Scientist: The target is a WD-40 repeat-containing protein from Richelia sinica, possibly one domain of it: MYENTGFFMTTYSATSDWQVNNSLSLHRLERAIAVAGQEFSLILACCNSIPKQQQITTLLTTSSTLDIQAVNLSPETTTLYTTINDLLGQTQPAALIINGLEAVVEINQLLLSTNFIRNEFPKRFHCPIVLWVNDEILTKLVWLAPDLKNWAATTIRFELPAIQPVCLGT

The starting design is an 82-residue minibinder: ESLIVAEMKVMAQFLKDRGFEVGEKLFRIAYREKFTGESFEEYFKLFEKEYREIKERKLVSDDLIKEMGKFYDRLKEVRAAQ

Structure prediction before any mutation:
């Protein structure tokens, strides 16, 4: 894996490796949503780029035949369940995608709250919920919301392009 | 901020949201600028009384009562470690 271009190009091996991985991950995410049917499930999607998370979310909400709704958390959010429930009222979408955990000021309180009240999710929501995370938040889930984390069978990862090489001067 | 204080804030917010009057008191204690051992004891006594009533009268679902019990056990552990 990698390419030999002068000095310093550290890349995924073929120029499309990260693109192929992300196409597979997108397919896995689409399938996880479709297979869930009208049952609650928690899907963790991990990407360390907020723009990429938003790009994928927009793709899913605009290109799918399912009613997929996106929720963007505000920085002052302290409760996940109540926030989603208040936004949705009585509606039942076919899937929910949650963005904005990285911006939450009191992220530890939000995660602890979510773990505490986790059993309310399957009572209210009869659809998959996709939770966008980055590596930092995924680590916090292990410590602060382990029971919630255990509900997710796998984490679907999206990669970023390799860092562009630094050209040797002169 | 210690993990137990963060959990105390979560519980206070939950009780506030569900309309329990004690929730406001617990919230003010948990968010004090200076959280002391006296603050912990004040919170503990108020929470213990309300938890026993909630559990006895089943004022929230059984699974929430179970989670509140785990929190109560943690409070007892912290108190005993003083």
């Amino acid at each position: 894996m990698y390419e030999n271009t002068g000095f310093f190009m550290t890349t995924y091996s073929a120029t499309s490796d990260w693109q192929v991985n992300n196409s597979l991950s997108l397919h896995r995410l689409e399938r996880a949503i479709a297979v869930a049917g009208q049952e609650f499930s928690l899907i963790l999607a991990c990407c360390n780029s907020i723009p990429k998370q938003q790009q994928i979310t927009t793709l899913l909400t605009t290109s799918s035949t399912l009613d997929i709704q996106a929720v963007n958390l505000s920085p002052e959010t302290t409760t996940l369940y109540t926030t989603i429930n208040d936004l949705l009222g009585q509606t039942q979408p076919a899937a929910l995608i949650i963005n904005g955990l990285e911006a939450v000021v009191e992220i530890n309180q939000l995660l602890l709250s979510t773990n505490f009240i986790r059993n309310e999710f399957p009572k209210r929501f009869h659809c998959p919920i996709v939770l966008w995370v980055n590596d930092e938040i995924l680590t916090k889930l292990v410590w602060l919301a382990p029971d919630l984390k255990n509900w997710a069978a796998t984490t679907i990862r999206f990669e970023l392009p390799a860092i562009q090489p630094v050209c040797l001067g002169t | 901020e210690s993990l137990i204080v963060a959990e105390m804030k979560v519980m206070a917010q939950f009780l506030k949201d569900r309309g329990f009057e004690v929730g406001e008191k617990l919230f003010r204690i948990a968010y004090r600028e200076k959280f002391t051992g006296e603050s912990f004891e004040e919170y503990f006594k108020l929470f213990e009384k309300e938890y026993r009533e909630i559990k006895e009268r089943k004022l929230v679902s059984d699974d929430l009562i179970k989670e509140m019990g785990k929190f109560y056990d943690r409070l007892k552990e912290v108190r005993a470690a003083q």

Where does it sit?

Colleague: On a mostly helical site, where the target's hydrophobic L112, F116 and I117 lie among polar Q109 and charged R118 and E120. All structures and outcomes here are computed, not measured.

Scientist: In the first round, would F14->Y disrupt binding?

Colleague: Yes, predicted binding weakens. Binder F14, in helix 1, rests against target F116. Tyrosine keeps that contact and adds target I117, so the contacts don't explain the loss; perhaps its hydroxyl is costly to bury. F14 stays.

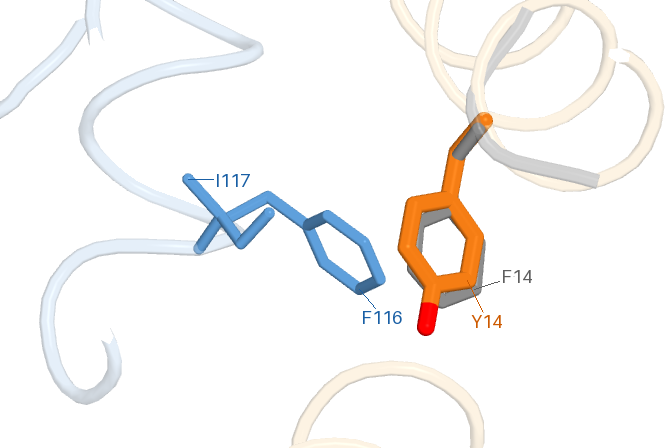
F14->Y beside target F116 and I117, with the old side chain gray, the new one orange and target residues blue. Only one of the repeated predictions is pictured each time, with dashes for its possible hydrogen bonds; the discussion ignores those that don't recur across predictions.

Scientist: Assess whether A6->V damages binding.

Colleague: It doesn't; predicted binding improves greatly. In helix 1, alanine only grazes target L112, whereas valine fits against both L112 and Q109, probably filling spare space with its extra methyl groups. Binder D63 also gains a hydrogen bond to target N119. This becomes the running best.

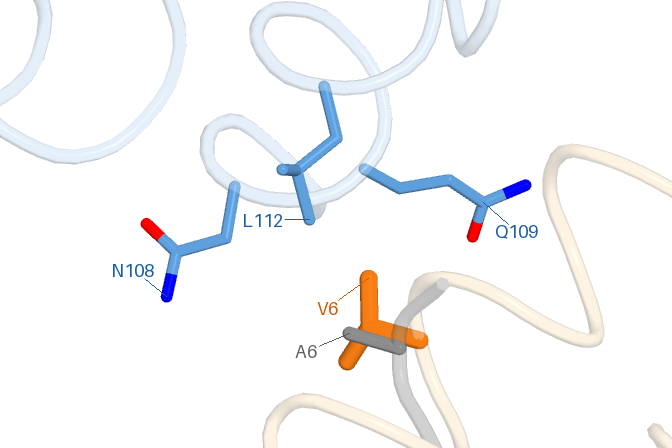
A6->V with target N108, Q109 and L112.

Scientist: How does M11->V/K66->R stack up against the running best?

Colleague: Ahead in predicted binding, so both substitutions are kept. Binder position 11, in helix 1, still touches target F116, and its neighbour V10 now does too. Position 66, in helix 4, has no stable target contact either way. The shorter valine may let helix 1 settle closer, but neither substitution can be credited separately.

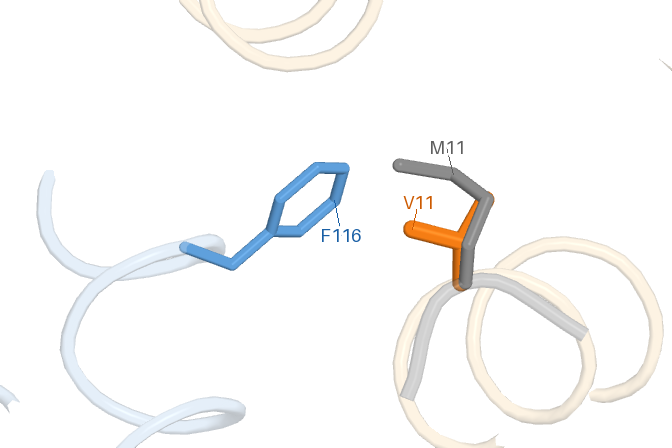
M11->V with target F116.

Scientist: Can I order E67->Q without worrying about losing binding?

Colleague: No, binding is predicted to drop sharply. Binder E67, in helix 4, lies against target F116 and forms a salt bridge with R118. Glutamine keeps the packing but loses the bridge, and its similar size suggests that the charge matters. Binder D17 also loses its hydrogen bond to target T82.

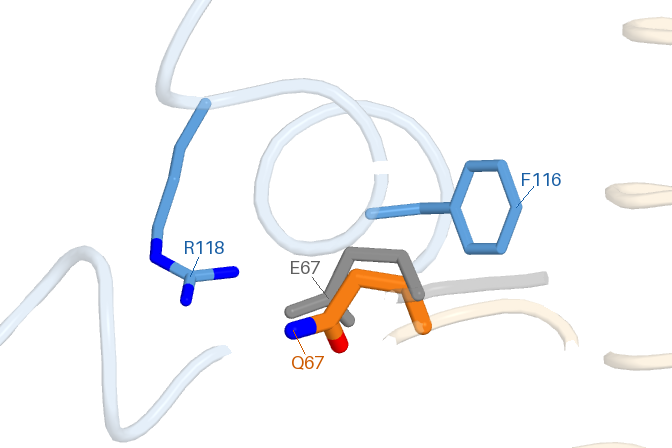
E67->Q with target F116 and R118.

Scientist: Evaluate the effect of V6->L on affinity.

Colleague: Predicted affinity falls steeply. Leucine retains target L112 but loses Q109. Elsewhere, binder D17 parts from target T82, and binder L64 from target F116. A longer side chain may overfill this spot and shift the binder.

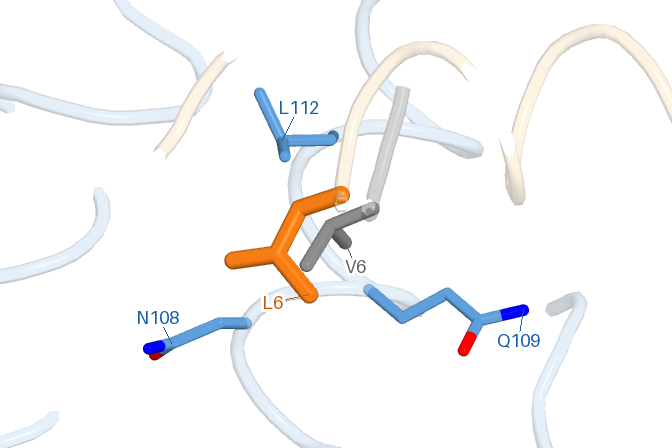
V6->L with target N108, Q109 and L112.

Scientist: Is K9->H/E67->R worth synthesizing for tighter binding?

Colleague: No, it is expected to bind far worse. Binder position 9, in helix 1, loses a glancing contact with target Q109. The binder adopts a different pose, with R67 against target V142, W143 and P146, hydrogen-bonded to the V142 backbone. Repulsion from target R118 may disfavor the old pose, though the substitutions aren't separated.

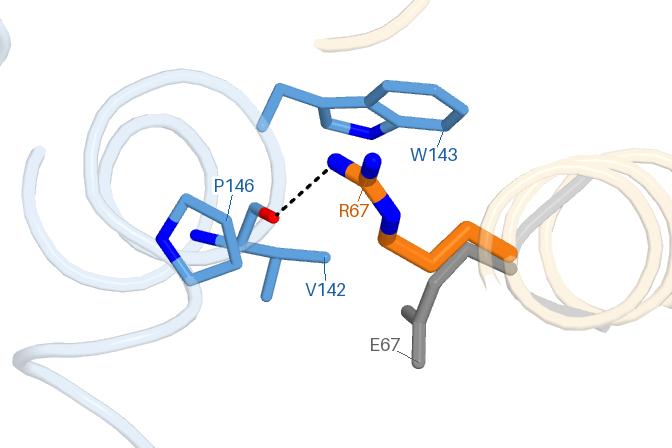
E67->R with target V142, W143 and P146, the old binder overlaid on the new pose.

Scientist: Would L3->M disrupt binding?

Colleague: Yes, severely, according to the prediction. Binder L3, in helix 1, rests on target L112; with methionine, the binder cannot be placed reliably. Leucine's compact branching may suit that surface better than a flexible chain does.

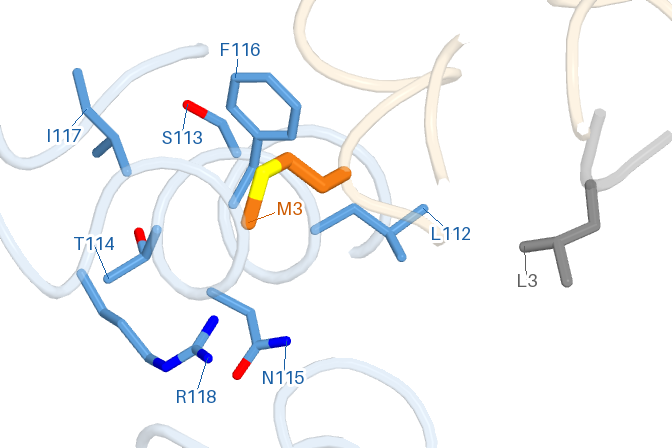
L3->M overlaid on the earlier pose, with target L112 through R118.

Scientist: Assess whether V6->E/D17->S damages binding.

Colleague: It does; predicted binding suffers badly. Glutamate trades valine's contacts for packing and a hydrogen bond with target N108, and comes near negatively charged target E106. Serine, also in helix 1, loses the bond to target T82. Binder V10 and L64 both leave target F116. Repulsion and lost contacts could each contribute.

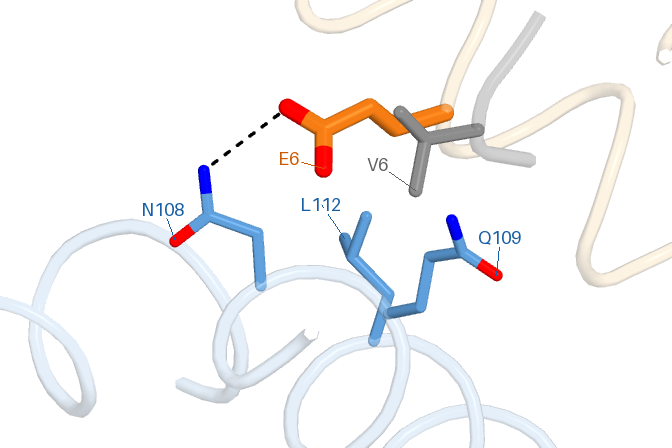
V6->E with target N108, Q109 and L112.

Scientist: How does L3->F/E7->L compare with the running best?

Colleague: Far behind in predicted binding. Both new helix 1 residues press against target L112, which binder E7 only brushed, but binder L64 loses target F116. Extra hydrophobic bulk here may unseat helix 4.

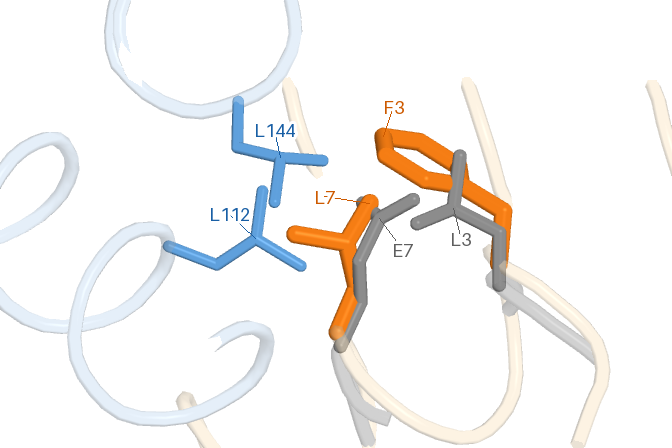
L3->F/E7->L with target L112 and L144.

Scientist: Can I order E50->A/L64->I without risking binding?

Colleague: No, a large drop is predicted. Binder position 50, in helix 3, has no lasting target contact before or after. At 64, in helix 4, isoleucine keeps target F116 and I117 but loses E120, and binder D17 loses target T82. Branching nearer the backbone may fit poorly, though the alanine could also matter.

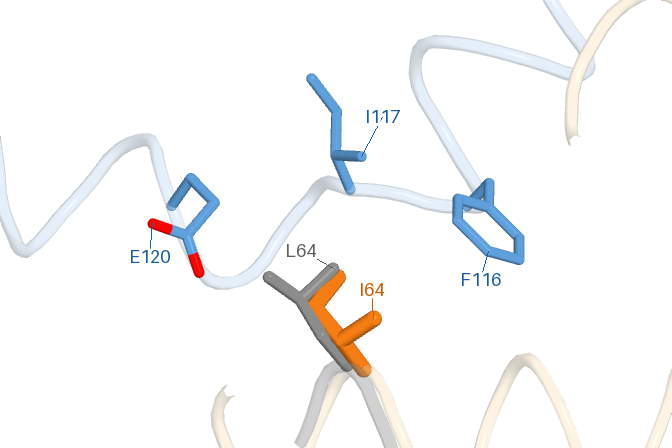
L64->I with target F116, I117 and E120.

Scientist: Evaluate the effect of Y31->T/D63->T on affinity.

Colleague: Computed affinity decreases greatly. Binder Y31, in helix 2, hydrogen-bonds to target Q109; threonine doesn't, probably being too short. Position 63, in helix 4, still touches target N119. Binder V10 and L64 lose target F116, and binder D17 loses target T82. Either substitution could be responsible.

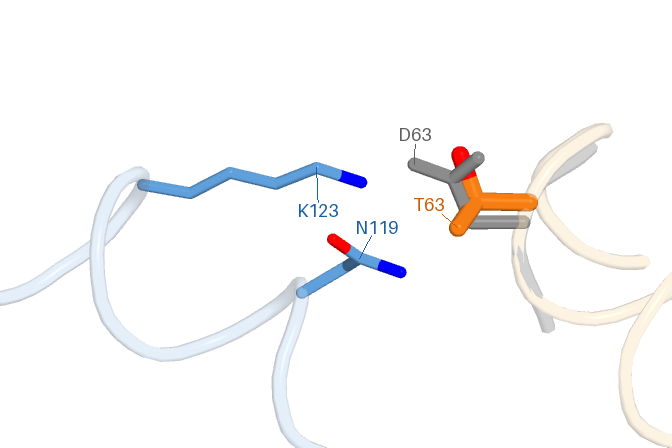
D63->T with target N119 and K123.

Scientist: Is L3->F/R18->F worth making if I want tighter binding?

Colleague: No, predicted binding is far worse, and no dependable pose emerges. Previously, binder L3 met target L112, and binder R18, also in helix 1, formed a salt bridge with target E120. Phenylalanine cannot supply that charge and may crowd position 3, but the effects can't be disentangled.

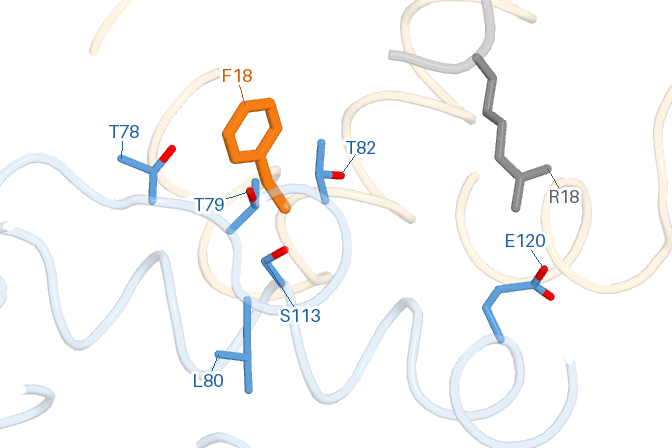
R18->F overlaid on the earlier pose, with target residues including T79, T82 and E120.

Scientist: Would F14->W disrupt binding?

Colleague: Yes, the predicted loss is large. In the running best, binder F14 lies against target F116 and I117. With tryptophan, the binder's placement becomes uncertain. Together with the tyrosine round, this suggests little room for anything larger than phenylalanine.

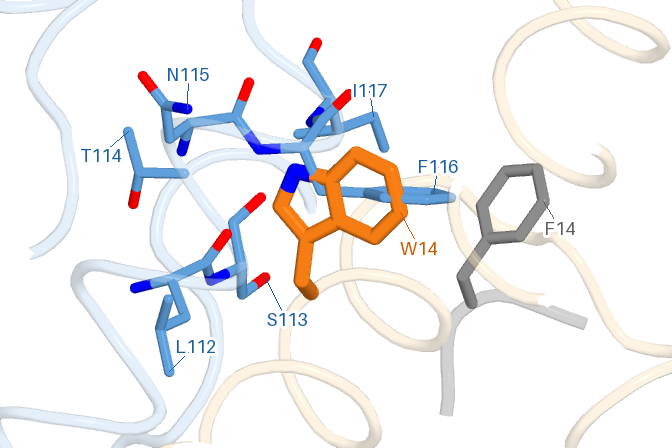
F14->W overlaid on the earlier pose, with target L112 through I117.

Scientist: Assess whether E67->V damages binding.

Colleague: It does; modelled binding suffers heavily, with no trustworthy arrangement of the complex. Valine lacks the charge to pair with target R118 and may be too short to reach F116 as glutamate does.

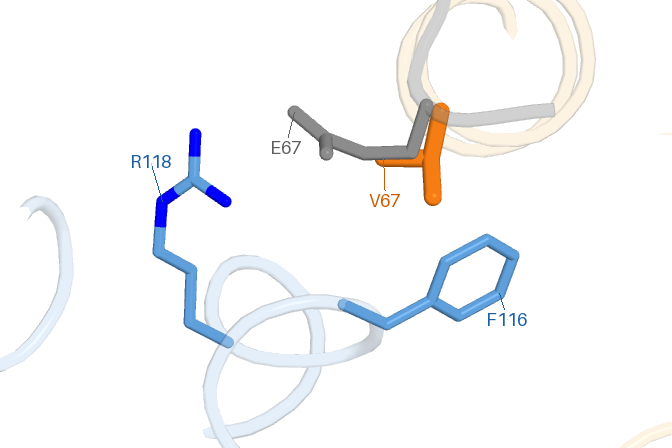
E67->V overlaid on the earlier pose, with target F116 and R118.

Scientist: How does E67->N/K70->E stack up against the running best?

Colleague: It is predicted to fall far behind. Asparagine touches target F116 and hydrogen-bonds to its backbone and to R118, but the salt bridge is gone. Binder position 70, in helix 4, swaps one like-charge neighbour, target R118, for another, D147. Binder L3 gains target L144, while binder V10, D17 and L64 each lose a contact. The new bonds apparently don't compensate.

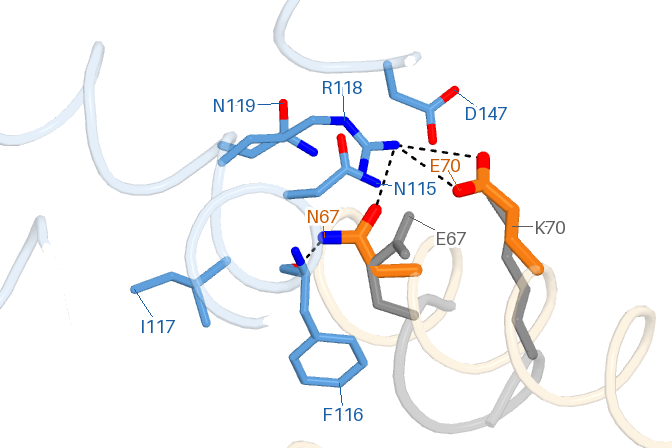
E67->N/K70->E with target residues including F116, R118 and D147.

Scientist: Can I order V6->F without worrying about binding?

Colleague: No, expect much weaker binding. Valine nestles against target Q109 and L112, whereas phenylalanine leaves the binder without a convincing placement. As with leucine, excess size is a plausible cause.

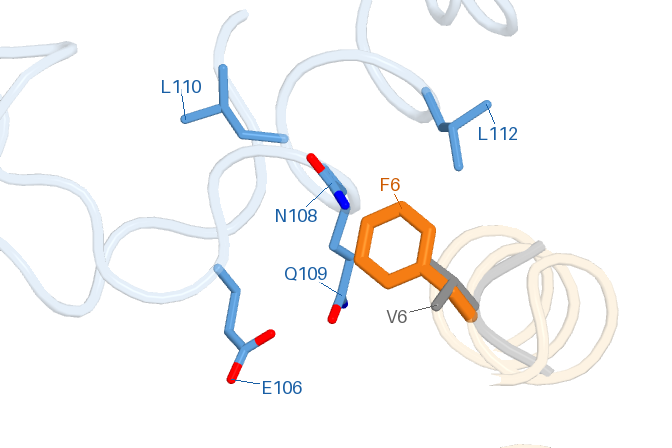
V6->F overlaid on the earlier pose, with target residues including N108, Q109 and L112.

Scientist: Evaluate the effect of F14->Y/L64->Y on affinity.

Colleague: Predicted affinity decreases. Both positions keep their packing partners, and binder Y64 adds hydrogen bonds to target E120 and the I117 backbone. Binder K70 also moves clear of target R118, but binder V10 loses target Q109 and binder D17 loses target T82. Since F14->Y alone fared worse earlier, Y64's own effect is unclear.

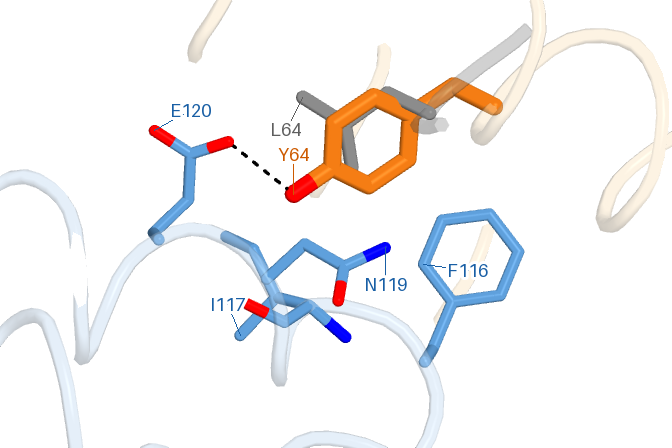
L64->Y with target F116, I117, N119 and E120.

Scientist: Which design is best overall?

Colleague: A6->V/M11->V/K66->R, predicted to bind far better than the start, with a confidently modelled interface: ESLIVVEMKVVAQFLKDRGFEVGEKLFRIAYREKFTGESFEEYFKLFEKEYREIKERKLVSDDLIREMGKFYDRLKEVRAAQ

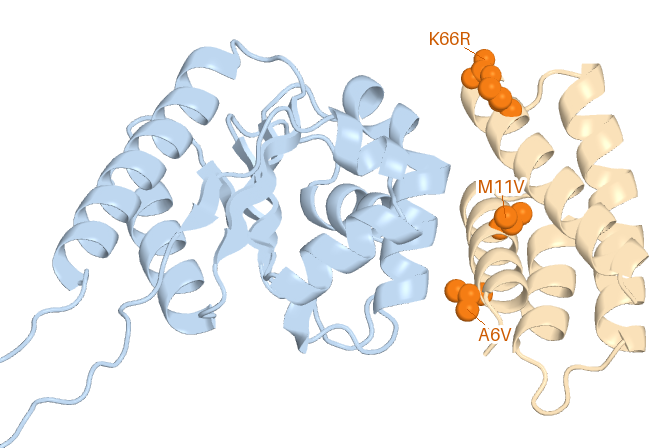
The final complex, with the target pale blue, the binder pale orange and the substituted side chains as orange spheres.

Scientist: What does this target want from a binder?

Colleague: The predictions favor closely fitted hydrophobic side chains from helices 1 and 4. Binder L3, V6 and V10 cover target L112, while binder V10, V11, F14, L64 and M68 surround target F116. Single substitutions support leucine at 3, valine at 6, phenylalanine at 14 and glutamate at 67, opposite target R118.

The favored design also pairs binder D17, R18 and Y31 with target T82, E120 and Q109, respectively, though their individual worth is unresolved. The predictions argue against going larger than valine at binder position 6, enlarging the side chain at 14, or removing the negative charge at 67, and they caution against adding contacts at the expense of the packing around target F116.